Interviewer: How does the starting minibinder sit on its target, a flavodoxin-like domain-containing protein from Oerskovia?

Target: MTNRGENLTAAVVYESMFGNCEKVARQIAAGMATGVPVKVVDVADAVADPSLLDDVDLVVAGGPTHSMSMSRPGTRAEAVQRSGGTVPARNVGLREWCVALPDHSEGTGPRWVTTFDTRTALGRAIPSSASRAAARIITRKGYEMLVPLKSFLVEDAAGPLVDGHMEQAYVWGESIAAALRAKAPLTV

Starting binder: LKKKLNKKEQDKVKEEYKEALLKHWISKGIIQTEEDKKEFLEQMEDAKKAPIDPFMEYMKALLKQN

Computed backbone of the complex, before any changes:
């Protein structure tokens, strides 16, 4: 007998090519862990084995912003070249995870999804990002965002994170955990 | 003083950058399908809400990539 309404759990699912988005994902998860059980899953693993997200109530999904959106095969190939060419070709990113997510009405996915991205400071004033593109797909499938999406800035594609943004990730994680706990029914 | 563009001029510049970037990304294989193009147009409508100077700076950087 599961105690579903009282023990909500989460996963942070991330795409990362240069390591920046992984650092952000783990920091978000660290903040969330202060309030709810949370695991961190590479997006390629989540697509290859959807059972990794079974019994997860909230997915926090994120990836790097490539050219105003989520990565594509062409932009992933370019990112590999920028890294010195040692990373193998990637077929799977945040976009593929979003596309694979079942329609919410089917009842087989998480209850909520929230999105984040990393992007360069040059794009800070541009309201078009990987998190926004992901949210568009996810909300068209009927999912609700638990909290508003968030962007985290990097100085350059290879990093580092802009000063203060790792702390912002942790604090955002705490706020996500609080929001998720508020969904649990009260037990007297 | 930097020349100030009125709203109509700004909209024209943003549209010109949209057309240039679309052509560039098609030629580079970044936009391959009709679904890719639909997403690009949606993303660009959001991006065009930005103030003109950061919009232009970002578009120039994107046109230099690839």
């Amino acid at each position: 007998m599961t105690n579903r309404g009282e023990n909500l759990t989460a996963a942070v699912v991330y795409e990362s090519m240069f390591g920046n988005c992984e650092k952000v994902a783990r920091q978000i998860a660290a903040g969330m862990a202060t309030g709810v059980p949370v695991k961190v899953v590479d997006v390629a693993d989540a697509v290859a084995d959807p059972s990794l997200l079974d019994d997860v109530d909230l997915v926090v999904a994120g990836g790097p912003t490539h050219s105003m959106s989520m990565s594509r095969p062409g932009t992933r190939a370019e990112a590999v070249q920028r890294s010195g060419g040692t990373v193998p070709a990637r077929n799977v990113g945040l976009r593929e995870w979003c596309v694979a997510l079942p329609d919410h009405s089917e009842g087989t996915g998480p209850r909520w999804v929230t999105t984040f991205d990393t992007r360069t400071a040059l794009g800070r004033a541009i309201p078009s990002s990987a998190s926004r593109a992901a949210a568009r797909i996810i909300t068209r499938k009927g999912y609700e965002m638990l909290v508003p999406l968030k962007s985290f800035l990097v100085e350059d594609a290879a990093g580092p994170l802009v000063d203060g943004h790792m702390e912002q990730a942790y604090v955002w994680g705490e706020s996500i955990a609080a929001a998720l706990r508020a969904k649990a029914p009260l037990t007297v | 003083l930097k020349k100030k563009l009125n709203k109509k001029e700004q909209d024209k510049v943003k549209e010109e950058y949209k057309e240039a970037l679309l052509k560039h990304w098609i030629s580079k294989g970044i936009i391959q399908t009709e679904e890719d193009k639909k997403e690009f147009l949606e993303q660009m409508e959001d991006a065009k809400k930005a103030p003109i100077d950061p919009f232009m700076e970002y578009m120039k950087a994107l046109l230099k990539q690839n």

Designer: The binder's Trp25, Phe40, Met44, Tyr58 and Leu62 gather around the target's Met68. Acidic residues on its second helix meet target arginines, while its third helix rests against the loop carrying Leu122 and Ile126. Residues numbered above 66 always belong to the target. All structures and binding effects here come from calculation, not experiment.

Interviewer: What does serine in place of Glu42 do?

Designer: Predicted binding is essentially unchanged. Glutamate forms salt bridges with the target's Arg136 and Arg140, whereas serine makes no lasting contact, so those bridges appear dispensable. The starting design remains the baseline.

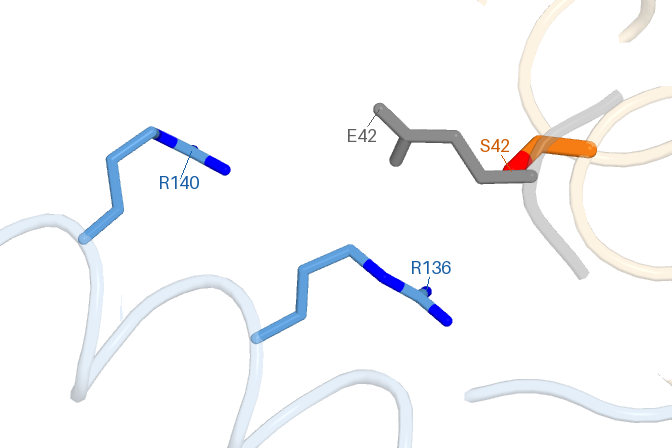
Serine in place of Glu42 near Arg136 and Arg140, with the old side chain gray, the new one orange and target residues blue. Dashes in these pictures mark polar contacts in a single prediction; the discussion ignores those that don't recur across predictions.

Interviewer: And arginine in place of Lys49?

Designer: The calculation is indifferent, so lysine stays. It only grazes the target's Pro127, while arginine puts positive charge near Arg132, apparently at little cost.

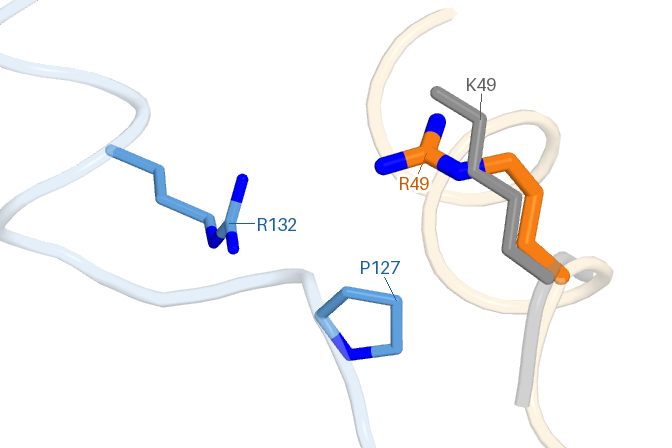
Arginine in place of Lys49, with Pro127 and Arg132.

Interviewer: What about isoleucine in place of Tyr58?

Designer: That swap is disfavored by the calculation. Isoleucine still touches Met68 and Ile126 but loses Leu122 and Gly123. The longer aromatic side chain probably spans this patch better, and it stays.

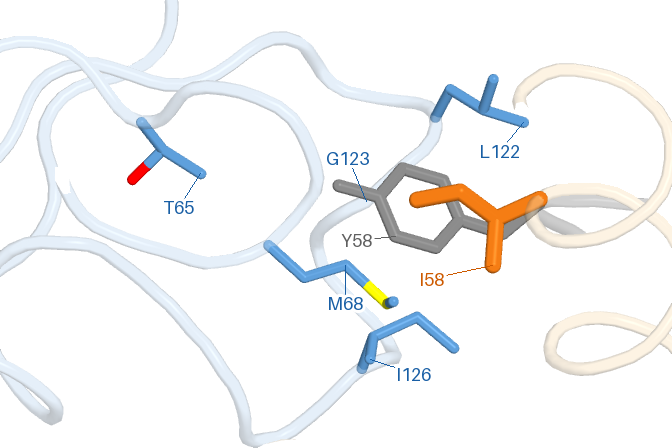
Isoleucine in place of Tyr58, with Met68, Leu122, Gly123 and Ile126.

Interviewer: Tyrosine in place of Trp25?

Designer: The modelled interface improves, and this becomes the baseline. Tryptophan lies against Ser67 and Met68. Tyrosine keeps the Ser67 contact and adds a hydrogen bond there, while the binder's Met59 picks up Met68. A ring with a hydroxyl seems to suit that polar spot.

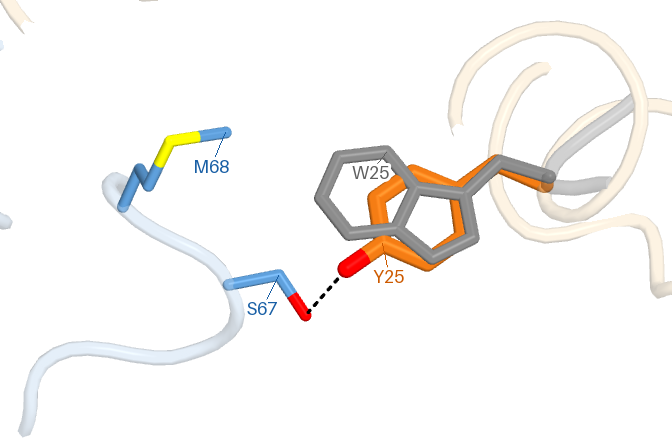
Tyrosine in place of Trp25, with Ser67 and Met68.

Interviewer: Suppose we combine arginine in place of Glu39 with histidine in place of Gln43.

Designer: Predicted binding is sharply reduced, with no reliable placement of the binder, so both are dropped. Glu39 pairs with Arg72 and Arg95, and Gln43 hydrogen-bonds to the Ser128 backbone region. Reversing a charge beside arginines plausibly causes repulsion, but the swaps' effects cannot be separated.

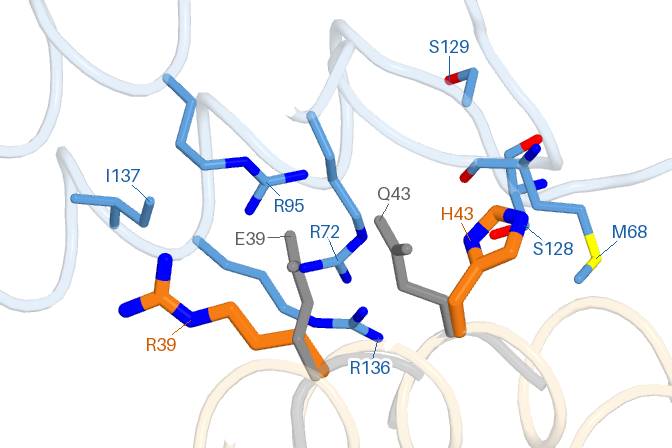
Arginine in place of Glu39 and histidine in place of Gln43, overlaid on the earlier pose near Arg72, Arg95 and Ser128.

Interviewer: How does glutamine in place of Ala50 fare?

Designer: It is expected to hurt badly. Alanine sits against Ile126. Glutamine also reaches Pro127, but the binder's hydrogen bonds from Tyr25 to Ser67 and Gln43 to Ser128 disappear. Extra bulk may shift the binder, so alanine stays.

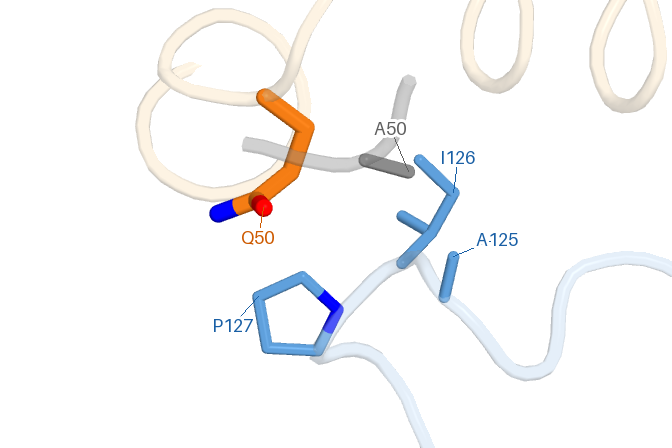
Glutamine in place of Ala50, with Ile126 and Pro127.

Interviewer: Tyrosine in place of Glu57, together with aspartate in place of Gln65?

Designer: Predicted binding holds about level, and neither is kept. Tyrosine leans on Leu122 as glutamate does, and aspartate gives up only glancing contacts with Ser67 and Arg82. Gln43 gains hydrogen bonds to Ser129 and Arg136, without evident benefit.

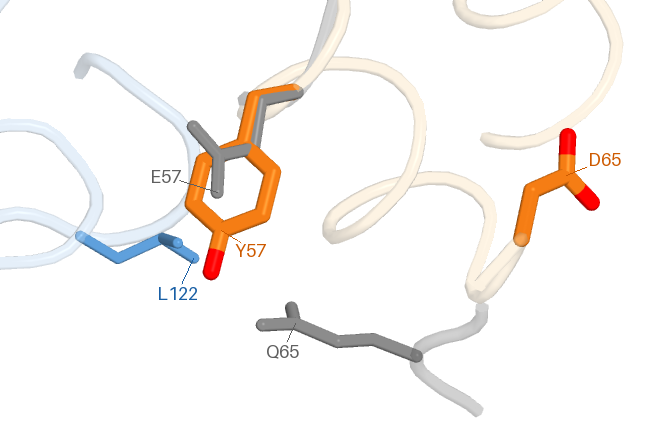
Tyrosine in place of Glu57 and aspartate in place of Gln65, with Leu122 and the old binder overlaid on the new pose.

Interviewer: What happens with serine in place of Met44?

Designer: The calculation strongly disfavors it and finds no convincing bound arrangement. Methionine presses against the target's Met68, and small, polar serine presumably cannot supply that hydrophobic cover. The baseline stands.

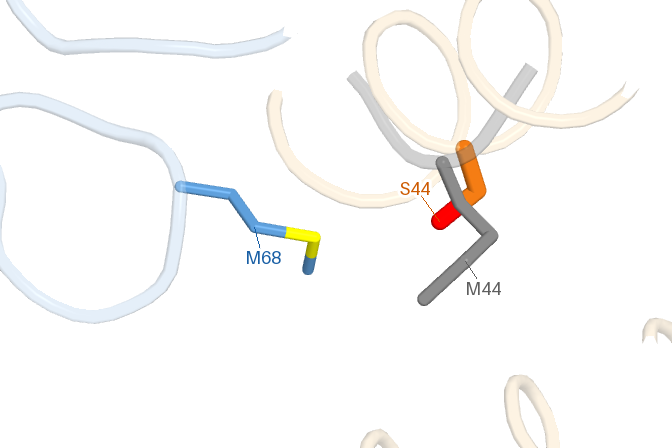
Serine in place of Met44, overlaid on the earlier pose beside Met68.

Interviewer: And isoleucine in place of Ala47?

Designer: The modelled interface deteriorates, so alanine stays. Isoleucine turns light brushes with Met68, Ile126 and Ser128 into firm contacts, yet Tyr25 and Gln43 lose their hydrogen bonds to Ser67 and Ser128. Filling this space may push neighboring residues out of position.

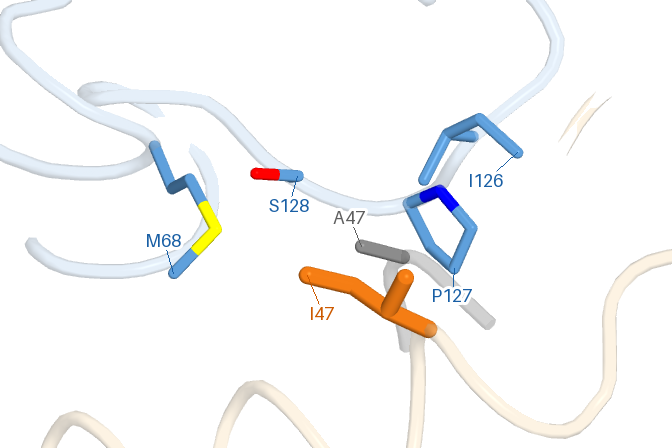
Isoleucine in place of Ala47, with Met68, Ile126 and Ser128.

Interviewer: Take alanine in place of Tyr58, plus methionine in place of Ala61.

Designer: The pair is expected to hurt and is set aside. Methionine strengthens a faint contact with Leu122, but position 58 retains only Ile126, and the binder's Met44 and Met59 lose Met68. Removing the ring is a likely cause, given the result with isoleucine at 58, though this design doesn't isolate it.

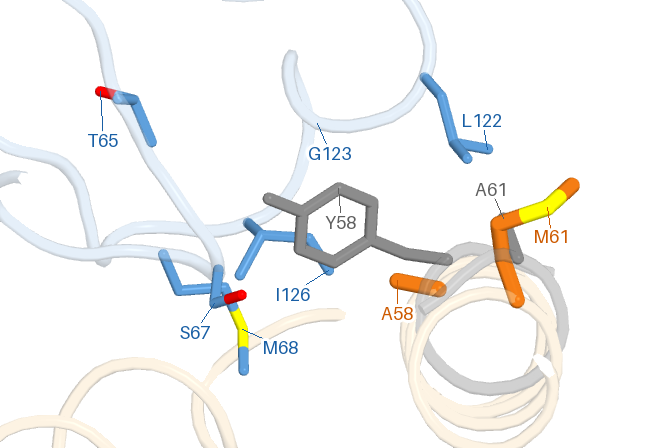
Alanine in place of Tyr58 and methionine in place of Ala61, with Met68, Leu122 and Ile126.

Interviewer: What of tyrosine in place of Leu62?

Designer: Predicted binding is reduced. Leucine touches both Ser67 and Met68, tyrosine only Ser67. Although Tyr58 gains a hydrogen bond to the Met68 backbone, compact leucine seems the better fit and remains.

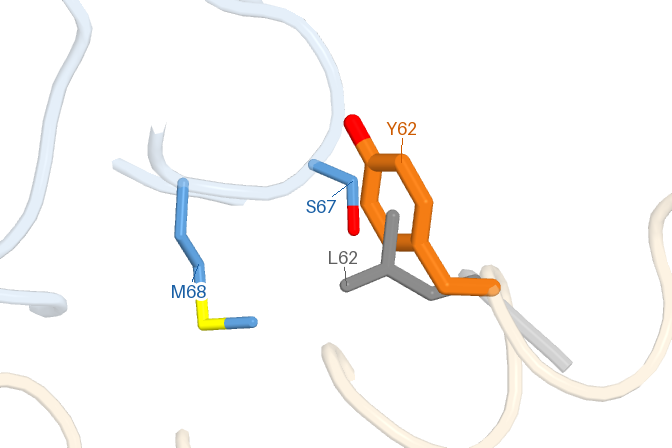
Tyrosine in place of Leu62, with Ser67 and Met68.

Interviewer: Leucine in place of Pro54, alongside tryptophan in place of Phe55?

Designer: The modelled interface deteriorates severely, and neither is kept. Proline rests on Ala125, which leucine merely skims, and tryptophan loses phenylalanine's slight touch on Ile126. The start of the third helix may be disturbed, though either swap could be responsible.

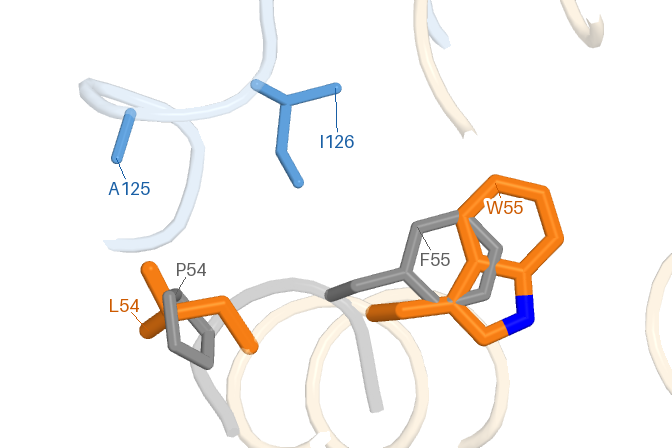
Leucine in place of Pro54 and tryptophan in place of Phe55, with Ala125 and Ile126.

Interviewer: How about glutamine in place of Glu35 with phenylalanine in place of Met44?

Designer: This design is favored by the calculation, and both swaps enter the baseline. Position 35 has no stable target contact either way. Phenylalanine, like methionine, lies against Met68, perhaps covering it better, while Glu39 and Gln43 lose Ser69. The contacts don't explain the gain, and neither swap can be credited alone.

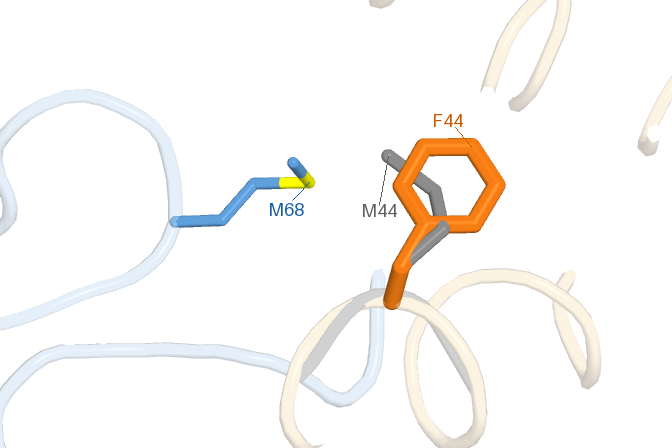
Phenylalanine in place of Met44, with Met68.

Interviewer: Aspartate in place of Gln43?

Designer: Predicted binding is improved, and the swap carries forward. Aspartate keeps the backbone hydrogen bond with Ser128, trading glutamine's other Ser128 bond and its Ala133 contact for a hydrogen bond to Ser69 and a salt bridge with Arg136. Negative charge probably suits this arginine-rich surface. Meanwhile, the binder's Phe40 and Ala47 settle onto Met68 as Met59 and Leu62 leave it.

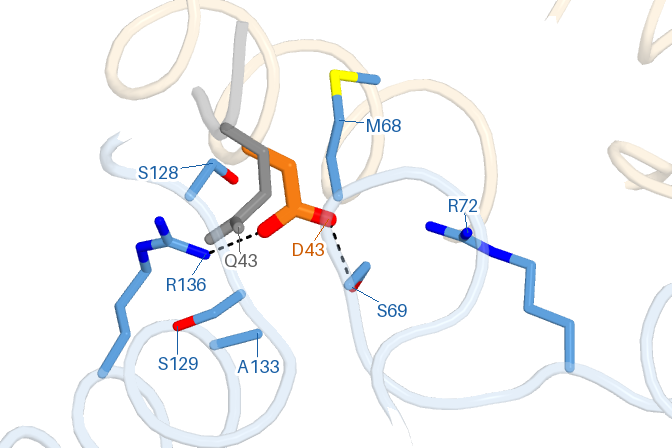
Aspartate in place of Gln43, with Ser69, Ser128, Ala133 and Arg136.

Interviewer: And threonine in place of Asn6?

Designer: The calculation shows no real difference. Neither residue engages the target from this binder loop, and asparagine stays.

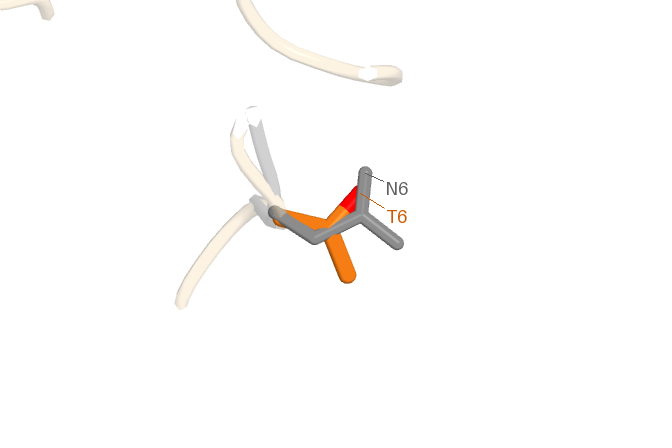
Threonine in place of Asn6, with no target residue close enough to draw.

Interviewer: What about arginine in place of Lys28, with leucine in place of Glu57?

Designer: Predicted binding is much the same, so the baseline holds. Arginine preserves lysine's salt bridge with Glu78 but approaches the similarly charged Arg82. Leucine simply takes over glutamate's contact with Leu122.

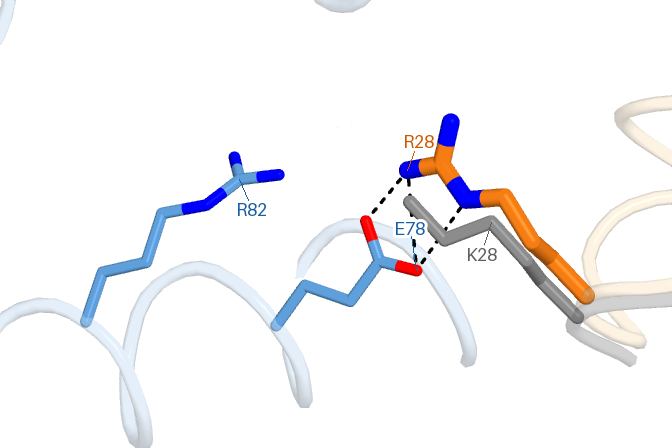
Arginine in place of Lys28, with Glu78 and Arg82.

Interviewer: Leucine in place of Ala50, and arginine in place of Asn66?

Designer: They are heavily disfavored by the calculation and discarded. Arginine, like asparagine, hardly reaches Glu78 or Arg82. Leucine extends from Ile126 to Pro127, while Phe44 and Ala47 lose Met68 and Pro54 loses Ala125. The resemblance to glutamine at 50 suggests crowding, though the arginine could contribute.

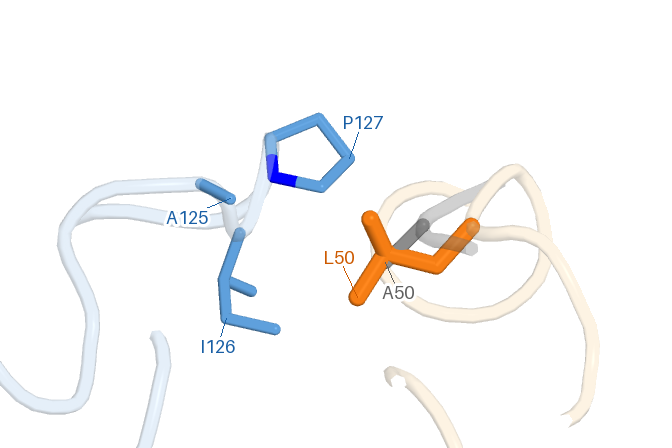
Leucine in place of Ala50, with Ala125, Ile126 and Pro127.

Interviewer: Which design comes out best overall?

Designer: The one carrying Tyr25, Gln35, Asp43 and Phe44. Its interface is confidently modelled, and its predicted binding is greatly improved over the start.

Final binder: LKKKLNKKEQDKVKEEYKEALLKHYISKGIIQTEQDKKEFLEDFEDAKKAPIDPFMEYMKALLKQN

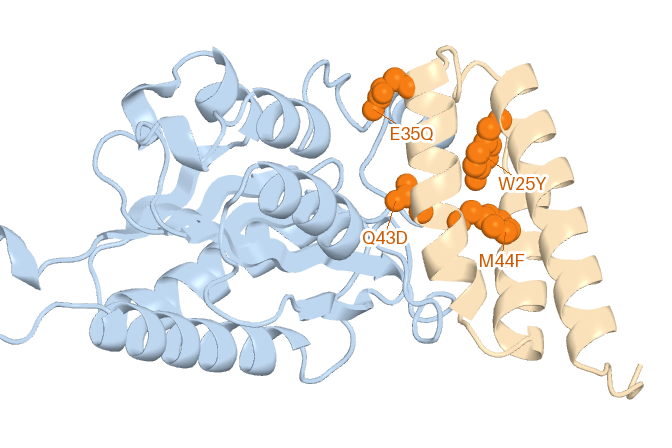
The final complex, with the target pale blue, the binder pale orange and the side chains that differ from the start as orange spheres.

Interviewer: So what does this target want from a binder?

Designer: The predictions favor hydrophobic cover for the target's Met68, with a large nonpolar side chain at binder position 44 and Tyr58 stretching across to the Leu122 loop. Beside them, they prefer Tyr25 hydrogen-bonding to Ser67, and leucine over tyrosine at 62. Along the arginine-rich surface they favor aspartate at 43, with Glu39 and Asp46 also forming salt bridges, although Glu42 is expendable. Positions 6, 49 and 57 look tolerant.

They argue against enlarging Ala47 or Ala50, shrinking Tyr58, or putting a small polar residue at 44. From paired swaps only, they also caution against positive charge at 39 and disturbing Pro54 and Phe55.